# Substitutions in a minibinder against a TetR-type protein

The starting design was an 82-residue minibinder that laid two helices against an HTH tetR-type domain-containing protein from Actinomycetes.

Target sequence: MGHHGWRGNPPGTEREARRRIVEAATACIDRVGLAKTSLSDVAAEAGVTRQTVYRYFPSLADILSAVALDRVEEFAGRMERHLAAFADPAEVAVESVVFGVRAVPDEPYLGLLLKAGEADVFTVAVTSAQSFALGARILRNVPVDWAAVGVTTDDDFEGLAEMLMRLFLSFLQYPSTPAHTDERLRAMVRRWIGPALTARP

Starting design: KKKDDDDDDDDDDDKKRLLKIRKELEDQYKDNQKKFEKAKKAKKKSGKGGKDKDIAAKIDDLAARLFAKIFLAVLIVVAAHR

Predicted starting complex, target first:
Amino acid sequence: MGHHGWRGNPPGTEREARRRIVEAATACIDRVGLAKTSLSDVAAEAGVTRQTVYRYFPSLADILSAVALDRVEEFAGRMERHLAAFADPAEVAVESVVFGVRAVPDEPYLGLLLKAGEADVFTVAVTSAQSFALGARILRNVPVDWAAVGVTTDDDFEGLAEMLMRLFLSFLQYPSTPAHTDERLRAMVRRWIGPALTARP
Amino acid sequence: KKKDDDDDDDDDDDKKRLLKIRKELEDQYKDNQKKFEKAKKAKKKSGKGGKDKDIAAKIDDLAARLFAKIFLAVLIVVAAHR
Repeated sequence: MGHHGWRGNPPGTEREARRRIVEAATACIDRVGLAKTSLSDVAAEAGVTRQTVYRYFPSLADILSAVALDRVEEFAGRMERHLAAFADPAEVAVESVVFGVRAVPDEPYLGLLLKAGEADVFTVAVTSAQSFALGARILRNVPVDWAAVGVTTDDDFEGLAEMLMRLFLSFLQYPSTPAHTDERLRAMVRRWIGPALTARP
Repeated sequence: KKKDDDDDDDDDDDKKRLLKIRKELEDQYKDNQKKFEKAKKAKKKSGKGGKDKDIAAKIDDLAARLFAKIFLAVLIVVAAHR
């Protein structure tokens, strides 16, 4: 009675069970940090046994990977929602660079990497083929007419994503002195990148 | 005899545990990287018609998962060196 798994509210699907374990792990990390979070802590937080957690995640590394994925998808969703406010591909490109420069330093973990001087490691992560594919997904999900400006194939989206990511990384890691305002950055990207994303006459 | 292992001053054990997790993530990354590359090749061979929405969705999912593993491995290195 008082020791029912899942505190007496079992999930209806495997997907829901996994989601609750990931939420429990997130809560543990927020409370005691990444280094101090154990599998037993996650099980206790979720209201299940360690054996039940193992049924869904073979290891703590798998749980932490799922937490990291949740953070990546949450950031991607925020970026997609921000970019959805803009009417054409050129403005989406401008705003994607500005969003990256502004939002990444405020991320709890990404911002720490930049401040701790680990920028080279962050740069390797962001300039991978997987990152360009993720960037391409974000751009593709924005409801503007990419075809009208010649962006149609997977290679087009991935190439555009790579260029925008390399631009945002450059401004982020090696800012001007003094750093550009958002409006100055928008003006620069609009002036020099925007024309590549206009419909041909 | 000492108390339990959750004393706050046991940083070396925390570092060793984090680095072991990082190595496990690196091994998983290599395996999943092969799956990602195979899926991208399969999508190119199935054509430009866009009939393989399932393959496209798998590529998008694998890309996000692989990026998350890189990101986590980086965070673990930073946490272990504090």

The binder's first helix ran from target A35 and K36, past A61 and D62, to Q130, D154 and E158. Its second helix met target L64, A68 and L69 and a largely nonpolar surface from Y109 to L134.

All structures and binding changes here came from computer modelling, and none was measured. Each trial altered the working design, the best so far, and substitutions were carried forward only where stated.

Trial 1. D14V and A68R were made together. Binder D14 had touched target A35 and formed a salt bridge with K36, while binder A68 lay against target A68 and L69. The short version for this pair: likely much worse binding. The variant could not be placed reliably on the target. Arginine may have been too large for the alanine's space, though valine also removed the charge facing K36.

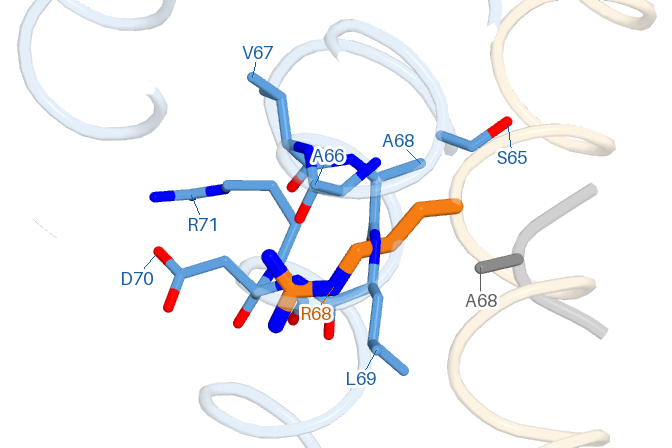
Binder A68R near target S65, A68 and L69, with the variant laid onto the earlier pose; in close-ups the old side chain is gray, the new one orange and the target blue. Dashes in these pictures mark polar contacts in a single prediction; a bond that most other predictions lack is treated as absent in the text.

Trial 2. L66I and V74I changed binder residues resting on target Q130 and on target L113 and V121, respectively. Binding under these substitutions was predicted to improve, and both entered the working design. The isoleucines kept the same partners. Elsewhere, binder Y29 lost its hydrogen bond to target Q130, and binder E24 no longer sat close to the like-charged target D62. Fuller nonpolar packing at position 74 or eased repulsion could have helped, but neither substitution was tested alone.

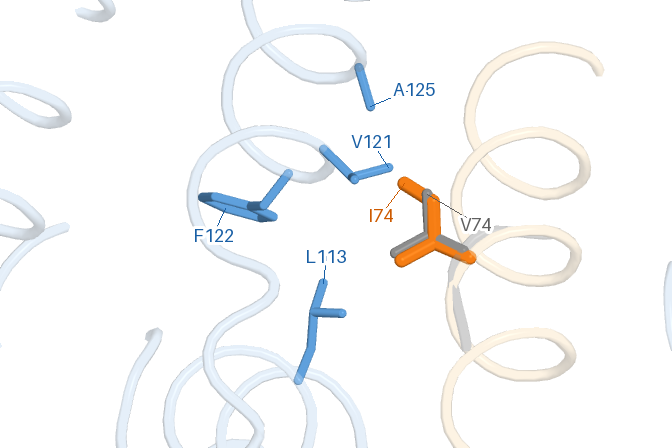
Binder V74I beside target L113, V121, F122 and A125.

Trial 3. F67L replaced a binder ring that touched target V72, A125, V126 and S131. The variant was predicted to associate more readily than the working design, and F67L was kept. Leucine retained only S131, while binder F71 gained contact with target A125. The smaller side chain may have let the neighboring ring settle better, which a simple loss of contacts would not have suggested.

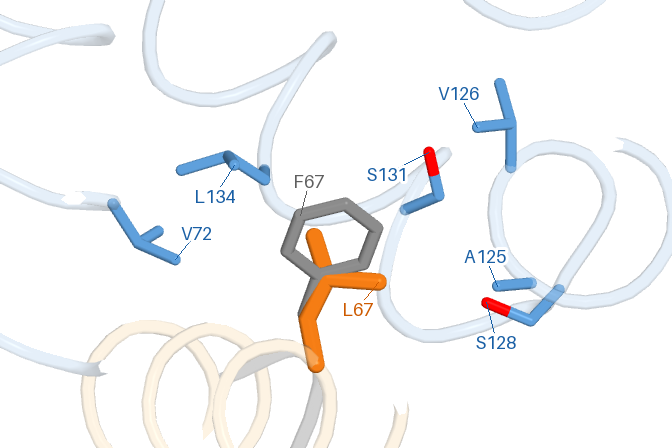
Binder F67L among target V72, A125, V126, S131 and L134.

Trial 4. D10N and D11Y removed two binder acids near target K36, which D10 had grazed and D11 had held in a salt bridge. In their presence, predicted binding appeared unaffected. Neither new residue kept a consistent contact. This peripheral salt bridge was probably worth little, perhaps because binder D14 also paired with K36.

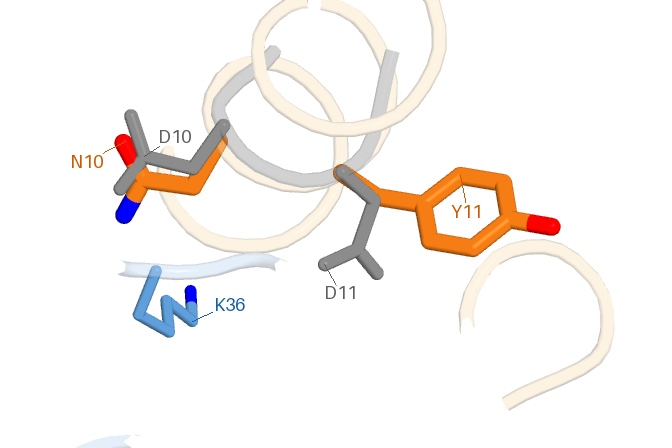
Binder D10N and D11Y near target K36.

Trial 5. A64G and L75R were combined. Binder A64 had lightly touched target L69, V72, E73 and R137, and binder L75 had rested on target Y109 and L113. The short version: likely worse binding. Glycine only brushed L69, while arginine reached L34, Y109 and L112 and hydrogen-bonded to Y109. Binder I70 also lost target A125. Placing a charge among nonpolar residues may have cost more than the bond returned, and glycine may have loosened the helix.

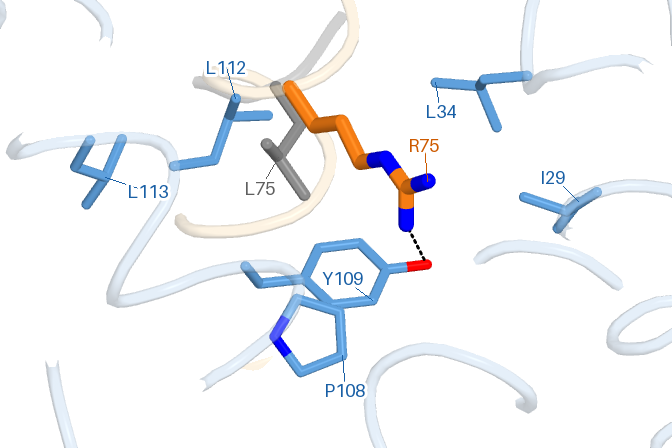
Binder L75R among target L34, Y109, L112 and L113.

Trial 6. E24Y and A63N changed binder E24, which hydrogen-bonded to target S59 and touched A61, and binder A63, which lay on target Q130. Predicted binding under the pair was severely impaired. Tyrosine traded the S59 bond for one to D62, and asparagine bonded to the Q130 backbone. Binder F36, however, lost its hold on target A129, Q130 and A133. The larger residue at 63 may have displaced it, though the tyrosine's share was unknown.

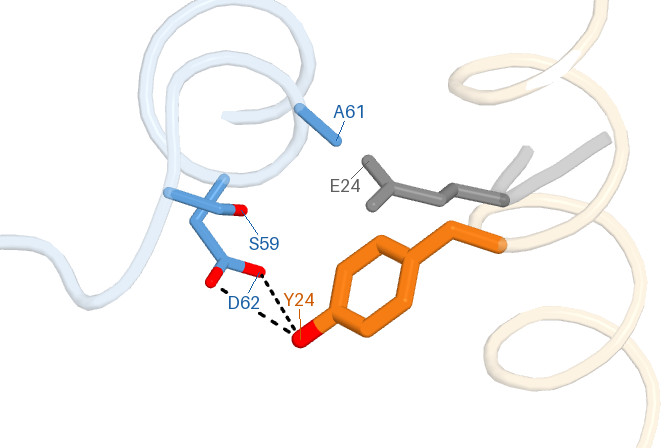
Binder E24Y beside target S59, A61 and D62.

Trial 7. F71V and I76P replaced the binder ring seated on target L110, F122 and A125 and an isoleucine that skimmed target L34. The variant was predicted to associate far less readily than the working design. Valine reached only Y109, proline made no lasting contact, and binder L72 shifted from target L34 to A68. An underfilled pocket and a proline-distorted helix were both plausible causes.

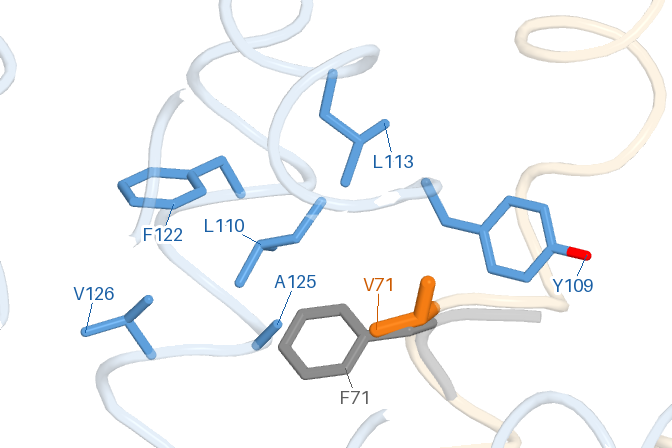
Binder F71V among target Y109, L110, F122 and A125.

Trial 8. A68K and I74M altered the binder alanine facing target A68 and L69 and the isoleucine on target L113 and V121. In their presence, predicted binding appeared greatly diminished. No dependable bound arrangement emerged. As in trial 1, a long cationic side chain occupied binder position 68, suggesting too little room there, although each trial included a second substitution.

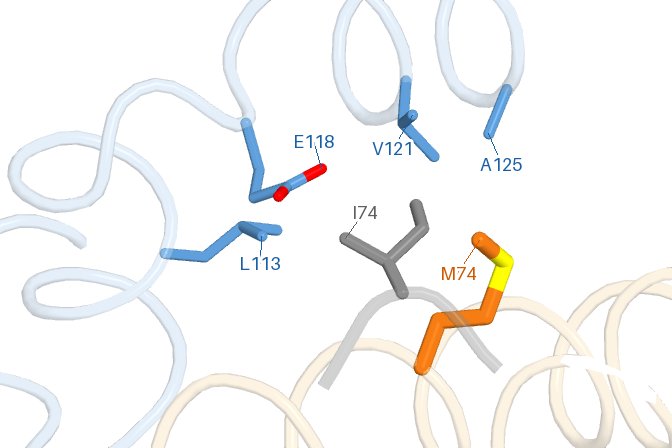
Binder I74M beside target L113, E118, V121 and A125.

Trial 9. K40F replaced the binder lysine that formed a salt bridge with target E158. The short version for K40F: likely much worse binding. Phenylalanine made only glancing contact with E158, binder K43 paired with that acid instead, and binder F36 lost target A133. This lone substitution suggested that the acidic site favored a positive charge at 40, and that K43 could not compensate.

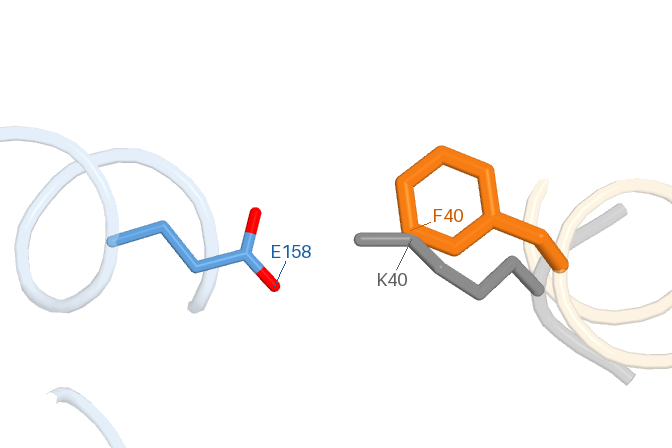
Binder K40F beside target E158.

Trial 10. D14E and A64P changed the binder acid at target A35 and K36 and the alanine loosely facing target L69, V72, E73 and R137. Binding under the pair was predicted to be preserved. Glutamate kept the salt bridge, proline rested on L69 and E73, and binder D60 gained a backbone hydrogen bond with target R137. These added contacts may have offset the strain proline usually brings to a helix.

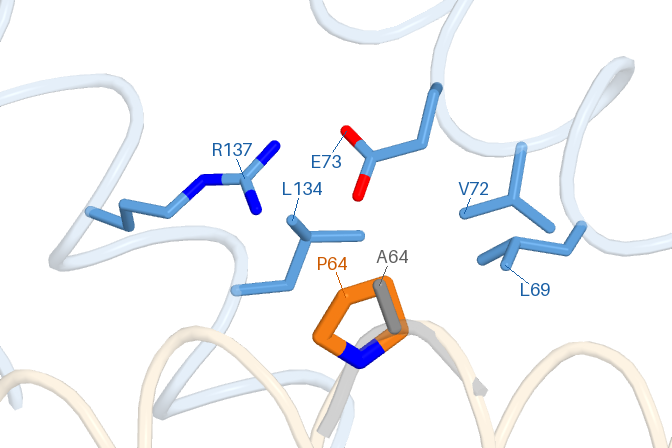
Binder A64P near target L69, V72, E73 and R137.

Trial 11. D14M and F71Y replaced the binder acid paired with target K36 and the ring on target L110, F122 and A125. The variant was predicted to associate less readily than the working design. Methionine touched A35 and K36 without a salt bridge, and tyrosine kept only L110. Either the lost charge or a hydroxyl ill suited to a nonpolar pocket could have been responsible.

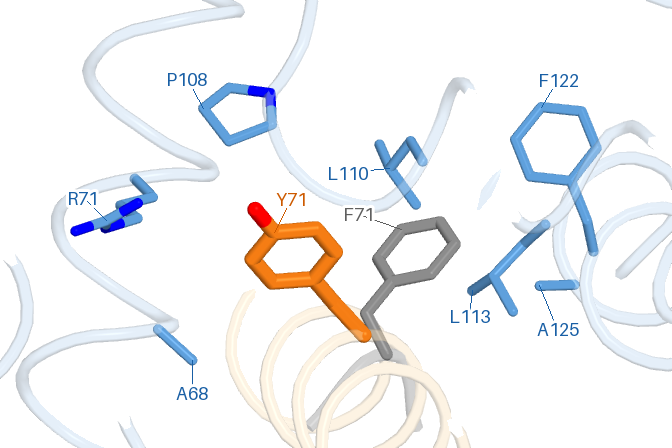
Binder F71Y among target L110, L113, F122 and A125.

Trial 12. A79L enlarged a binder residue that just reached target A35. In the presence of A79L, predicted binding appeared unchanged. Leucine met target L34, as did binder L75, but binder D14 lost its contact with A35. The gains and the loss may have cancelled.

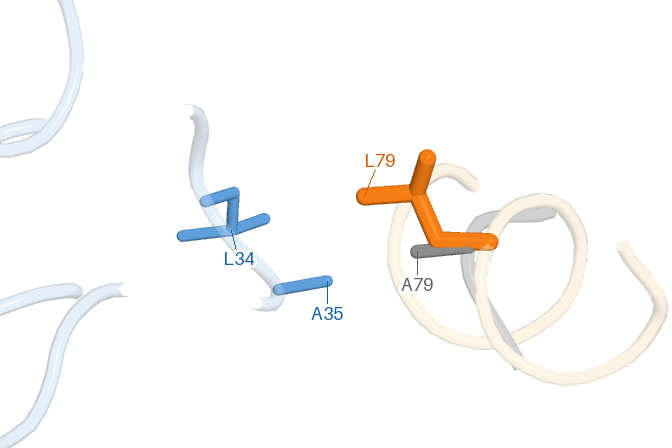
Binder A79L beside target L34 and A35.

Trial 13. L25V and V78H changed binder residues that brushed target A61 and S65 and lay against target A116 and E118, respectively. The short version: likely no change. Valine at 25 remained marginal, while histidine gave up A116 and hydrogen-bonded to E118. Position 78 seemed to border both polar and nonpolar surface, leaving room for a ring of mixed character.

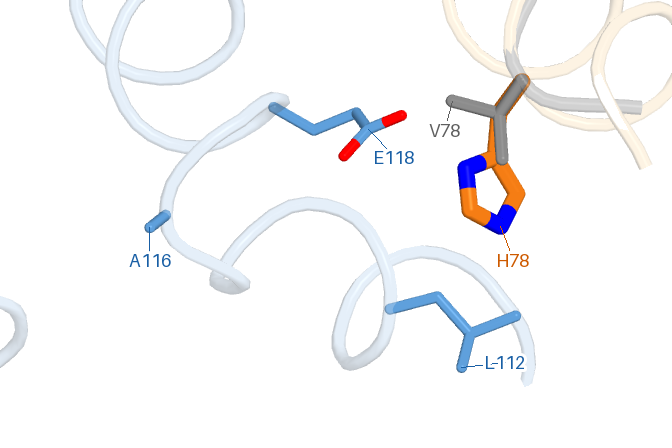
Binder V78H near target L112, A116 and E118.

Trial 14. L18R, A63E, R65A and V78P were made together. Binder L18 had touched target A35, while binder A63 met target Q130, R65 met L69, and V78 met A116 and E118. Predicted binding under this set was severely impaired. The modelling found no convincing placement, leaving no contacts to interpret. New charges at packing sites, a shortened side chain and a helical proline could all have contributed.

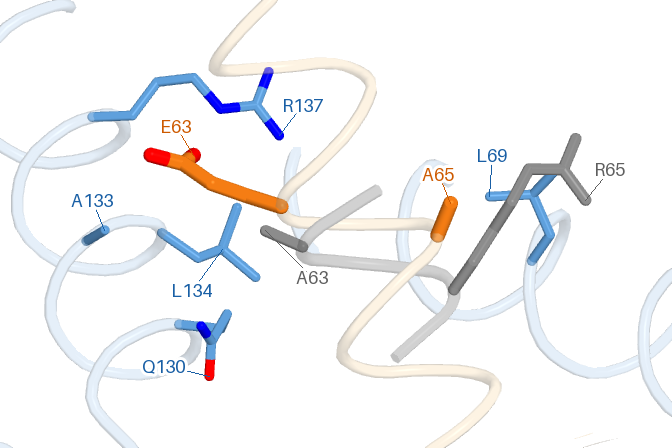
Binder A63E and R65A near target L69, Q130, A133 and R137.

Trial 15. D11M, E24D, L67G and L75H replaced the binder's partners for target K36, for S59 and A61, for S131, and for Y109 and L113, in that order. The variant was predicted to associate far less readily than the working design. Methionine and glycine made no sustained contact, aspartate lost the S59 bond, and histidine touched L34 and Y109. Hydrogen bonds from binder Q33 to target Q130 and binder K69 to target S65 also disappeared. The damage was probably shared, though trial 4 made the loss of D11 an unlikely cause.

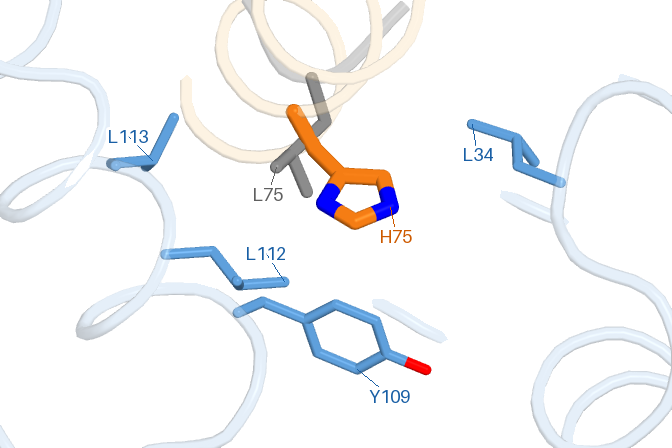
Binder L75H among target L34, Y109, L112 and L113.

Trial 16. R17K changed a binder arginine that hydrogen-bonded to the backbone of target A35 and T37. In its presence, predicted binding appeared unaffected. Lysine made the same bonds, suggesting that either long, positively charged donor could serve.

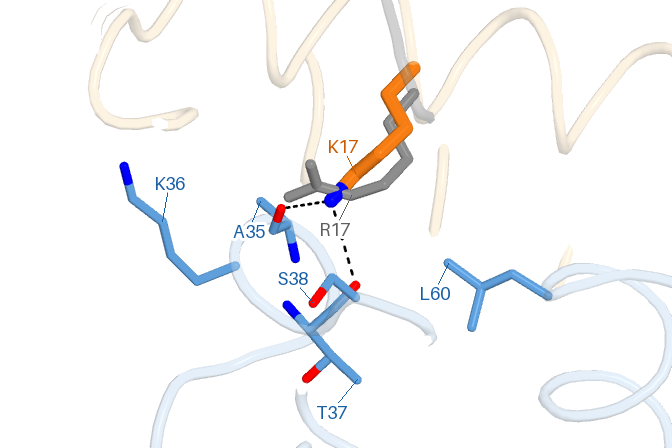
Binder R17K near target A35, K36 and T37.

Trial 17. A56L, L75I, V78F and A79L were combined. Binder A56 had no regular partner, L75 touched target Y109 and L113, V78 met target A116 and E118, and A79 grazed target A35. The short version: likely better binding, and all four were kept. Binder L56 reached target R140, I75 lay on Y109 and L110, F78 covered L112, L113, A116 and E118, and L79 met L34 and Y109. Broader nonpolar coverage was the likely reason. No single substitution could be credited, and A79L alone had made no predicted difference.

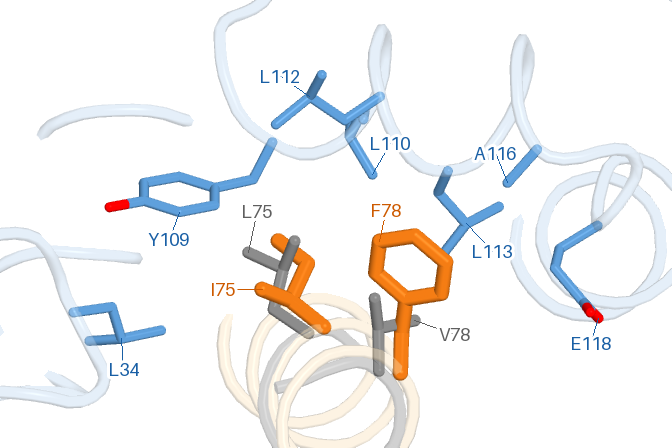
Binder V78F and L75I among target Y109, L110, L112, L113, A116 and E118.

The best design overall came from trial 17 and carried A56L, L66I, F67L, V74I, L75I, V78F and A79L. It was predicted to bind far better than the start, with a confidently modelled interface.

Final design: KKKDDDDDDDDDDDKKRLLKIRKELEDQYKDNQKKFEKAKKAKKKSGKGGKDKDILAKIDDLAARILAKIFLAIIIVFLAHR

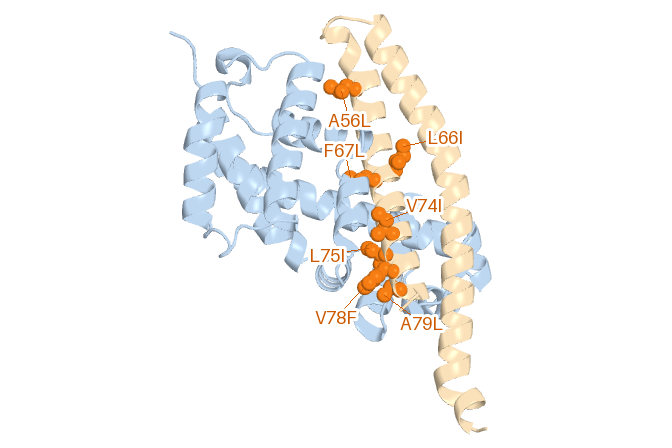
The final complex, with the target pale blue, the binder pale orange and side chains that differ from the start as orange spheres.

The predictions favored a nonpolar second helix fitted closely to the target surface from Y109 to V126. On the binder, that meant phenylalanine at 71, leucine over phenylalanine at 67, and isoleucine at 66, 74 and 75, with F78, L79 and L56 extending the coverage. Binder positions 63 and 68 appeared to suit alanine. On the first helix, the clearest preference was for lysine at 40, facing target E158. The favored designs also kept binder F36 against target Q130 and A133, E24 bonded to target S59, an acid at 14 for target K36, and arginine or lysine at 17.

The predictions argued against phenylalanine at binder position 40 and, less firmly, against larger polar or charged residues at 63, 68 and 75, valine or tyrosine at 71, glycine at 64 or 67, and proline at 76 or 78. Those latter cautions, like most of the gains, rested on combined substitutions. Added hydrogen bonds did not by themselves improve predicted binding, whereas every gain came from reshaping nonpolar side chains on the second helix.